# Successive substitutions in a minibinder against an autophagy-related protein

The target was an autophagy-related protein from Sar, or possibly one domain of it: MPSLKDEVSFENRVAETHKIRSKYPNRIPVVCERANRSNLPIIEKKKFLVPMNMLVGEFKFILHQHINQSAYGSNMKLFRERTIYLFVNNIVPKTGLLMQDLYEMYKDEDGYLYMEYSCESCLG

The starting design was a 94-residue minibinder: GDAEILREIEEGIPVIAAFLEREAREEGLEDDNWGFDVIEARVLAQHFRHHPEFMRRFRAVVAAIEAGEPDRAIELLDELIDFGLELLREEARQ

Here is the predicted structure of the unmutated complex.
């Protein structure tokens, strides 16, 4: 599945994040996509405006519940109990950090914070 | 019981989603930039559906939207989300 960087030019991504940050200074623009090796459902929307004062653990909880509600048919019932890992810069961030802390540490040059979700903790 | 509460949430979430979509359109934003608030509201409501004060606040948001009071609805929605997140933080400490 193509990533946002494959679909939208750098210039347009910069323009998007500049507008968003100007209008919503208390929100951060996040792109969260499924890691290629995961069998978790692909969520329909991948761009989010996330409150900057949200804890990483809270974002993970909200996303985990959202993914469960997006599960495909009966086959996904067999996978409900798996742990979901969030990655930024190929690491699992501490759940006690603020989303703003991640943004300041790892935001891309285009102004988005890129994250991935997976059922596997390996980087392989 | 539980089925009635879940049905109430399922009926209220589209009301909130449509409201936020209208507000975003008036500000010139795409729908997906407001989608996280809708996701938050749905997830928190389903999780705290048996919490009477949470559900009172949820109903108040829907009522403000239906009454055509957009500034009040936004304020109540922000307060609902903050209340739900504080409840989550209390659970994490236990």
């Amino acid at each position: 599945m193509p990533s946002l960087k494959d679909e939208v030019s750098f210039e347009n991504r910069v323009a998007e994040t500049h507008k968003i940050r100007s209008k919503y200074p208390n929100r951060i623009p996040v792109v969260c996509e499924r890691a290629n090796r995961s069998n978790l459902p692909i969520i329909e929307k991948k761009k989010f405006l996330v409150p900057m004062n949200m804890l990483v653990g809270e974002f993970k909880f909200i996303l985990h519940q959202h993914i469960n509600q997006s599960a495909y048919g009966s086959n996904m019932k067999l996978f409900r109990e798996r742990t979901i890992y969030l990655f930024v810069n190929n690491i699992v961030p501490k759940t006690g950090l603020l989303m703003q802390d991640l943004y300041e540490m790892y935001k891309d040059e285009d102004g988005y914070l890129y994250m991935e979700y997976s059922c596997e903790s390996c980087l392989g | 019981g539980d089925a009635e509460i879940l049905r109430e949430i399922e009926e209220g979430i589209p009301v909130i989603a449509a409201f936020l979509e209208r507000e975003a359109r008036e500000e010139g934003l795409e729908d997906d930039n407001w989608g996280f608030d809708v996701i938050e509201a749905r997830v928190l409501a389903q999780h705290f559906r048996h919490h009477p004060e949470f559900m009172r606040r949820f109903r108040a948001v829907v009522a403000a939207i239906e009454a055509g009071e957009p500034d009040r609805a936004i304020e109540l929605l922000d307060e609902l989300i903050d209340f739900g997140l504080e409840l989550l933080r209390e659970e994490a400490r236990q």

All structures and outcomes here were computed, and none was tested experimentally.

## Candidate 1

The first candidate combined F to V at position 36 with L to E at position 85. On binder helix 2, F36 had nestled among the target's F48, V50, P51, M54, F59 and I62, while L85 on helix 4 lay against target M54 and E58.

Carrying both, the binder was severely impaired in predicted binding, and the starting design remained the template. The valine reached only target F48 and L49, and the glutamate sat near the like-charged E58. An underfilled hydrophobic pocket and charge repulsion probably both contributed.

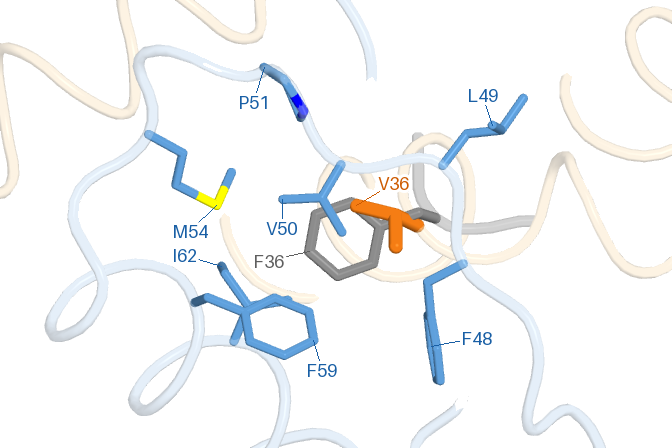
F to V at position 36 (old side chain gray, new orange), with target residues including F48, F59 and I62 in blue. Here and below, any dashes link polar atoms that lie close in one sampled model; the text follows the consensus of the predictions, so the two can differ.

## Candidate 2

Next came E to P at position 40, Q to N at 46 and R to H at 89. On the target, the glutamate had grazed P51, M54 and I62, the glutamine had hydrogen-bonded to Q69, and the arginine had formed a salt bridge with E58.

This candidate ended up binding worse in the prediction and was dropped. The hydrogen bond and salt bridge disappeared, and the pose shifted. Proline may also have strained helix 2.

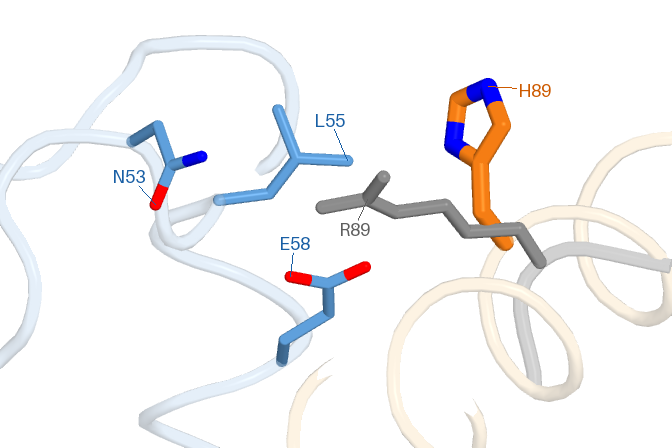
R to H at position 89, beside target N53, L55 and E58.

## Candidate 3

E to Y at position 23 altered a helix 1 residue without lasting target contact.

With tyrosine introduced, predicted affinity held steady, and the template stood. The ring found no stable partner either, which probably explained the indifference.

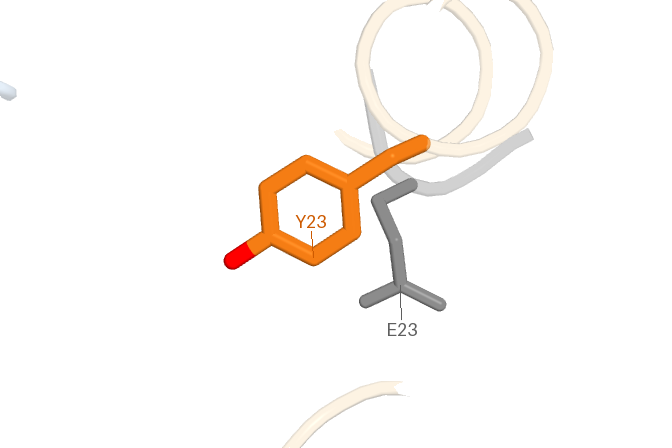
E to Y at position 23, with no target residue near enough to show.

## Candidate 4

Helix 2 received I to H at position 39, E to W at 40 and H to F at 47. The isoleucine had rested on target F48 and H66, the histidine on F61, and the glutamate only lightly on P51, M54 and I62.

Carrying these, the binder was predicted to be greatly impaired, and none was kept. The tryptophan settled against target M54 and I62, but position 39 lost target F48 and position 47 lost F61. The binder's unchanged L44 and Q46 also lost contacts, suggesting that the helix no longer seated properly.

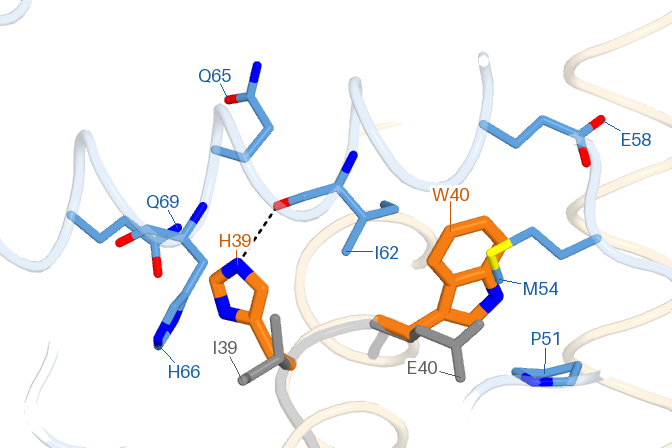
I to H at position 39 and E to W at 40, near target M54, I62 and H66.

## Candidate 5

This candidate had D to Q at position 32 and N to G at 33, in the loop before helix 2, plus L to Y at 85. The aspartate had brushed target K45 and K47, the asparagine had leaned on L49, and the leucine on M54 and E58.

The binder ended up with poorer predicted binding, so the template stayed. The glutamine reached target I20 and K47 and hydrogen-bonded to Y112, and the tyrosine added I62, but glycine nearly let go of L49. A floppier loop or a crowded position 85 may have outweighed the gains.

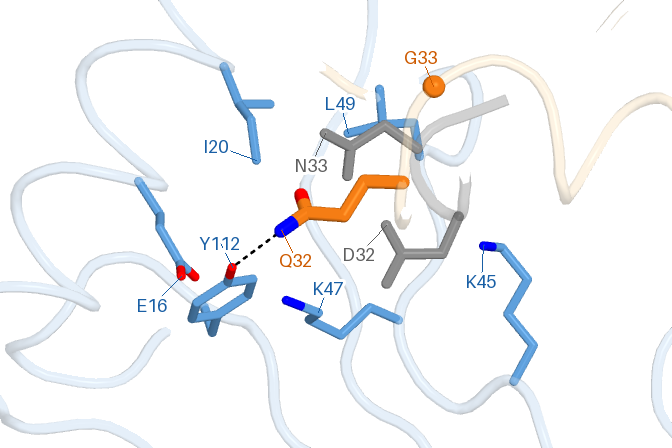
D to Q at position 32 and N to G at 33, with target I20, K47, L49 and Y112.

## Candidate 6

L to E at position 29 replaced a loop leucine lying against target K19 and Y24.

With glutamate introduced, predicted affinity rose, and this became the template. Binder E29 formed a salt bridge with target K23 and a hydrogen bond with Y24, though neighbouring binder G28 lost its backbone bond to K19. A carboxylate apparently suited this lysine-rich edge better than a hydrocarbon.

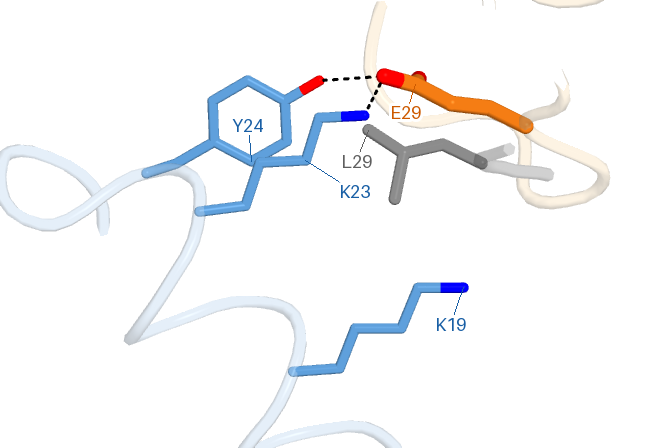
L to E at position 29, facing target K19, K23 and Y24.

## Candidate 7

D to Q at position 37 came with R to Y at 89. The old residues had formed salt bridges with target R27 and E58, respectively.

Carrying the pair, the binder was heavily impaired in computed binding and was discarded. The glutamine merely skimmed target R27, and the tyrosine lay on L55. Losing both charge pairs was the likely cost, though their shares could not be separated.

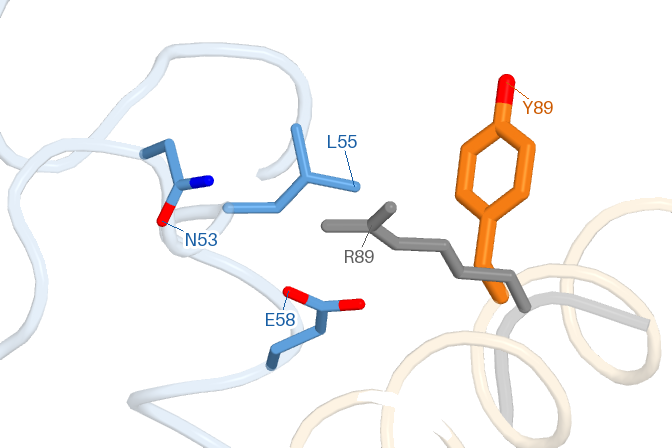
R to Y at position 89, near target N53, L55 and E58.

## Candidate 8

L to V at position 6 shortened a helix 1 side chain that had touched target M76.

The binder ended up binding about as well as before in the prediction, and leucine was retained. Valine had no persistent target contact, so the touch on M76 probably mattered little.

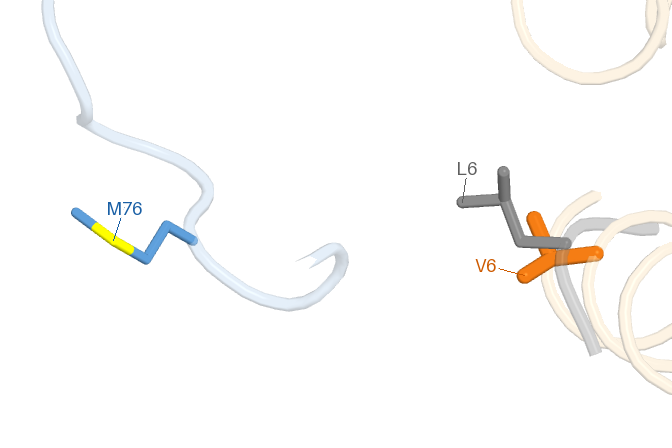
L to V at position 6, with target M76.

## Candidate 9

F to V at position 36 returned, alongside Q to N at 46 and H to V at 47. The phenylalanine had filled the hydrophobic pocket, the glutamine had engaged target Q69 and M76, and the histidine F61.

With these introduced, predicted affinity fell steeply, and the template was unchanged. In a shifted pose, binder V47 still met target F61, but binder N46 disengaged, and V36 reached only the target's F48, L49 and V50. As in candidate 1, the missing ring was a plausible cause, though never tested alone.

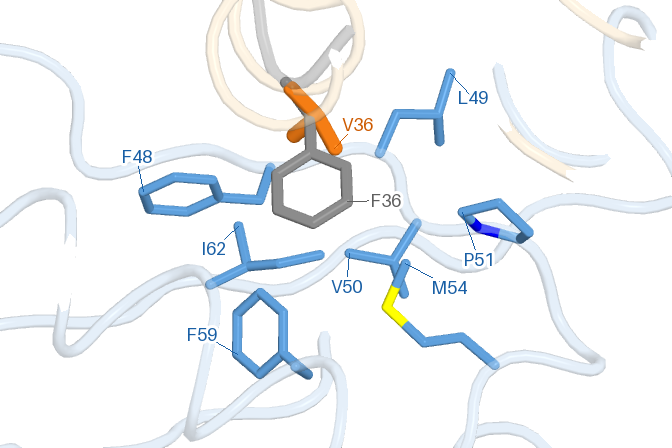
F to V at position 36, among target F48, L49, V50, F59 and I62.

## Candidate 10

Here D to F at position 32 accompanied R to N at 42. The aspartate had no stable partner in this template, and the arginine only grazed target Q69.

Carrying both, the binder was improved in predicted binding and became the template. The pose shifted, with the new ring against target I20, K47, F48 and L49, and binder E29, E30 and D31 gaining contacts nearby. Since binder N42 held no lasting contact, burial of the ring seemed the likelier explanation, though neither substitution was isolated.

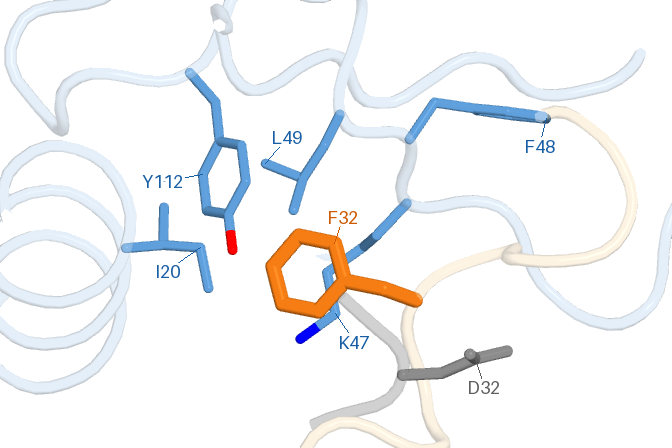
D to F at position 32, with target I20, K47, F48 and L49.

## Candidate 11

E to Y at position 23 was tried on the new template, where the glutamate still lacked a target partner.

The binder ended up with much the same predicted binding, and the substitution was left behind. The tyrosine just reached target K23 and Y24. Binder D37 lost its salt bridge to target R27 at no evident cost.

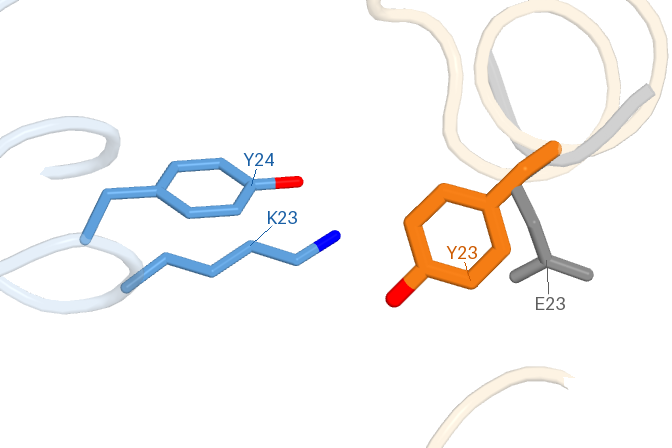
E to Y at position 23, near target K23 and Y24.

## Candidate 12

I to E at position 81 put a charge on helix 4, where isoleucine had lightly touched target P51.

With this introduced, modelled affinity fell, and isoleucine stayed. The glutamate paired with target R27 and pressed on P51, so its contacts did not explain the decline. Binder E40 lost its contact with target P51, and partly burying another acid may have cost more than the bridge repaid.

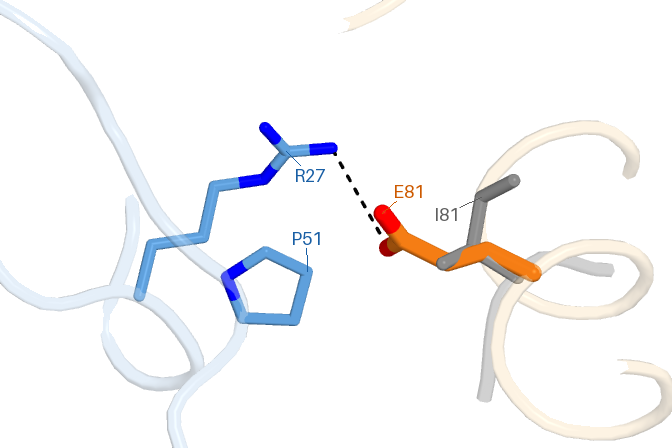
I to E at position 81, beside target R27 and P51.

## Candidate 13

D to H at position 37 replaced the helix 2 aspartate paired with target R27.

Carrying histidine, the binder was severely impaired in predicted binding, so aspartate was kept. The ring hydrogen-bonded to target R27 and lay against it and L49. Binder E40 took up a bridge to that arginine, while binder F32 lost target F48. Because candidate 11 had tolerated losing the original bridge, the ring's bulk may have been the greater problem.

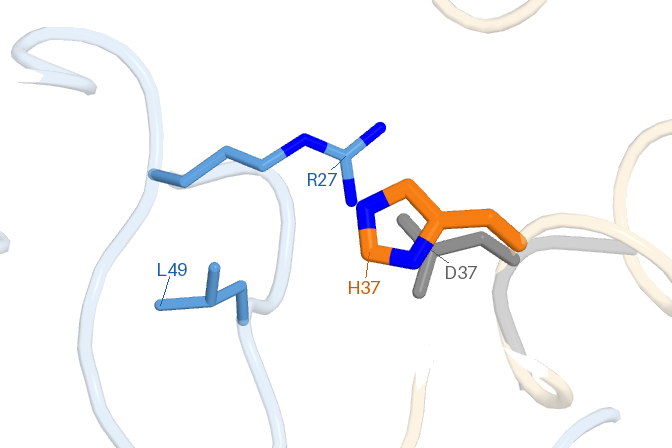
D to H at position 37, with target R27 and L49.

## Candidate 14

E to G at position 30 and N to D at 33 joined I to E at 81. The backbone at 30 had bonded to target K45, and the isoleucine had skimmed P51. The asparagine had rested on target F48 and hydrogen-bonded to H66 and the backbones of K45 and K47.

This candidate ended up binding far worse in the prediction and was set aside. Glycine preserved the backbone bond, but aspartate lost the bonds to target K45 and H66, and the new glutamate made only glancing contacts. The larger drop than in candidate 12 implicated the loop, perhaps because a carboxylate cannot donate hydrogen bonds as an amide does.

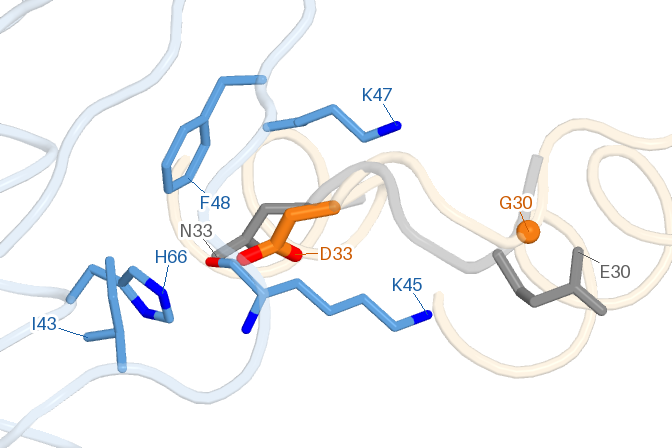
N to D at position 33 and E to G at 30, near target K45, K47, F48 and H66.

## Candidate 15

The substitutions were F to Q at position 32, G to N at 35 and L to W at 85. On the target, the phenylalanine had covered I20 and K47 through L49, the glycine had brushed H66, and the leucine had met P51 and M54.

With these introduced, predicted affinity fell, and the template stood. The tryptophan reached target M54, E58 and I62, but the glutamine scarcely met I20, the pose shifted, and neighbouring loop contacts vanished. Losing the loop's aromatic anchor may have been responsible.

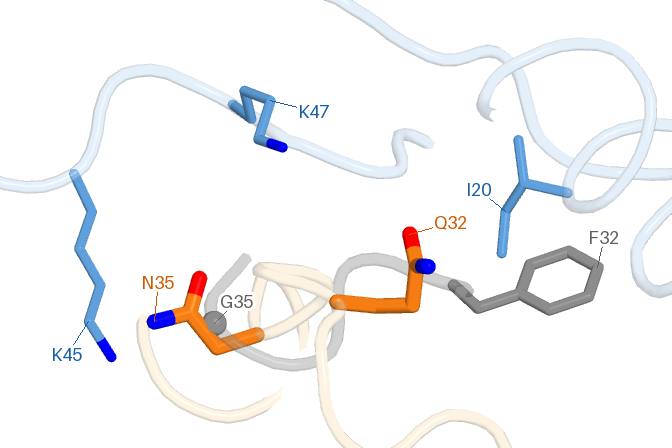
F to Q at position 32 and G to N at 35, with the old binder superposed on the new pose beside target I20, K45 and K47.

## Candidate 16

E to Y at position 27 was paired with L to H at 88. The glutamate had bridged to target K23, and the leucine had grazed E58.

Carrying both, the binder was essentially unchanged in predicted binding, and neither was adopted. The tyrosine hardly reached target K23, whereas the histidine hydrogen-bonded to E58. Either the effects cancelled or both were small.

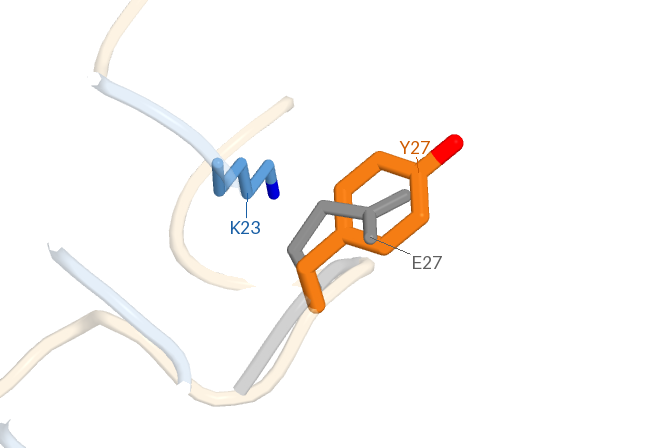
E to Y at position 27, with target K23.

## Candidate 17

This candidate brought A to E at position 3, E to L at 40 and D to F at 78. The alanine had no regular contact, the glutamate had lain on target P51, M54 and I62, and the aspartate had paired with target R27.

The binder ended up binding better in the prediction and became the template. Position 3 stayed disengaged. Leucine met the same nonpolar residues as the glutamate, presumably without the penalty of burying a charge. Binder F78 lay against target Y24 and R27, with a backbone hydrogen bond to the latter, and binder D82 gained a bridge to that arginine as D37 lost one. Either hydrophobic substitution, or both, could have helped.

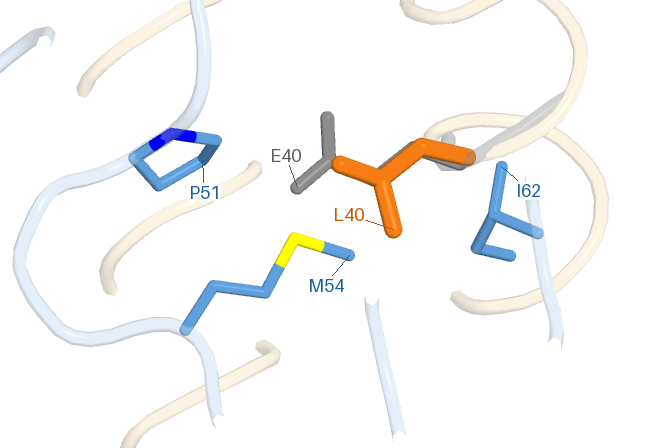
E to L at position 40, against target P51, M54 and I62.

## Candidate 18

F to I at position 32 and F to W at 36 replaced the ring beside target I20 and the ring among target F48, M54, F59 and I62.

With both introduced, predicted affinity fell sharply, and the phenylalanines were retained. Tryptophan added target V50 and L63, but isoleucine kept only I20 and L49, and binder E30 and D31 lost their hold on target K45 and K47. A loosened loop, an overfilled pocket or both may have been responsible.

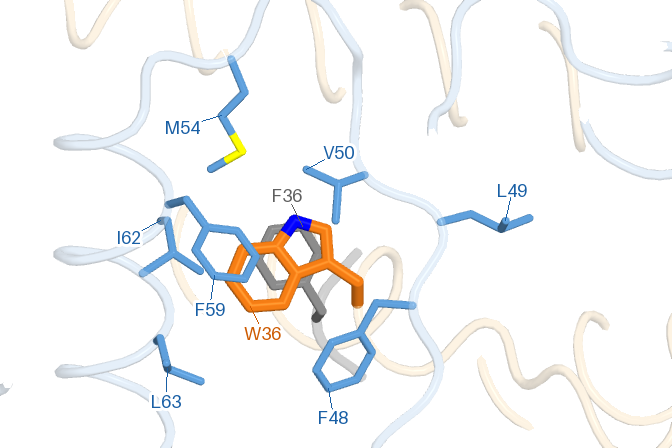
F to W at position 36, among target F48, V50, M54, F59, I62 and L63.

## The final design and the target's preferences

Candidate 17 was the best overall, with a confidently modelled interface and far better predicted binding than the start. It carried A to E at position 3, L to E at 29, D to F at 32, E to L at 40, R to N at 42 and D to F at 78.

Its sequence was: GDEEILREIEEGIPVIAAFLEREAREEGEEDFNWGFDVILANVLAQHFRHHPEFMRRFRAVVAAIEAGEPDRAIELLFELIDFGLELLREEARQ

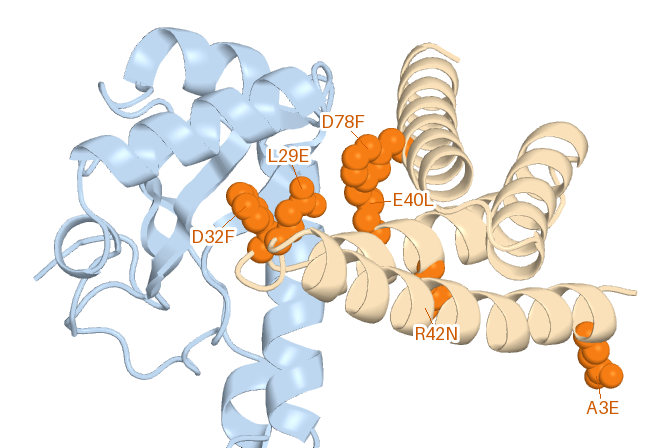
The final complex, with the target pale blue, the binder pale orange and side chains differing from the start as orange spheres.

The predictions favored a hydrophobic centre, with binder F32 between target I20 and the K47 to L49 strand, and binder F36 among target F48, M54, F59 and I62. The binder's aliphatic I39, L40, V43 and L85 flanked that second pocket, while its aromatic W34 and F78 covered target Y24.

Around this centre they favored complementary polar groups: an acid at 29 for target K23, an amide at 33 for target K45 and H66, small acids at 37 and 82 near target R27, and arginine at 89 for target E58.

They disfavored histidine at 37 and glutamate at 81, each tested alone. On the less direct evidence of combined substitutions, they also disfavored replacing the phenylalanine at 32 or 36, the asparagine at 33 or the arginine at 89, putting proline or tryptophan at 40, and placing an acid or a large ring at 85.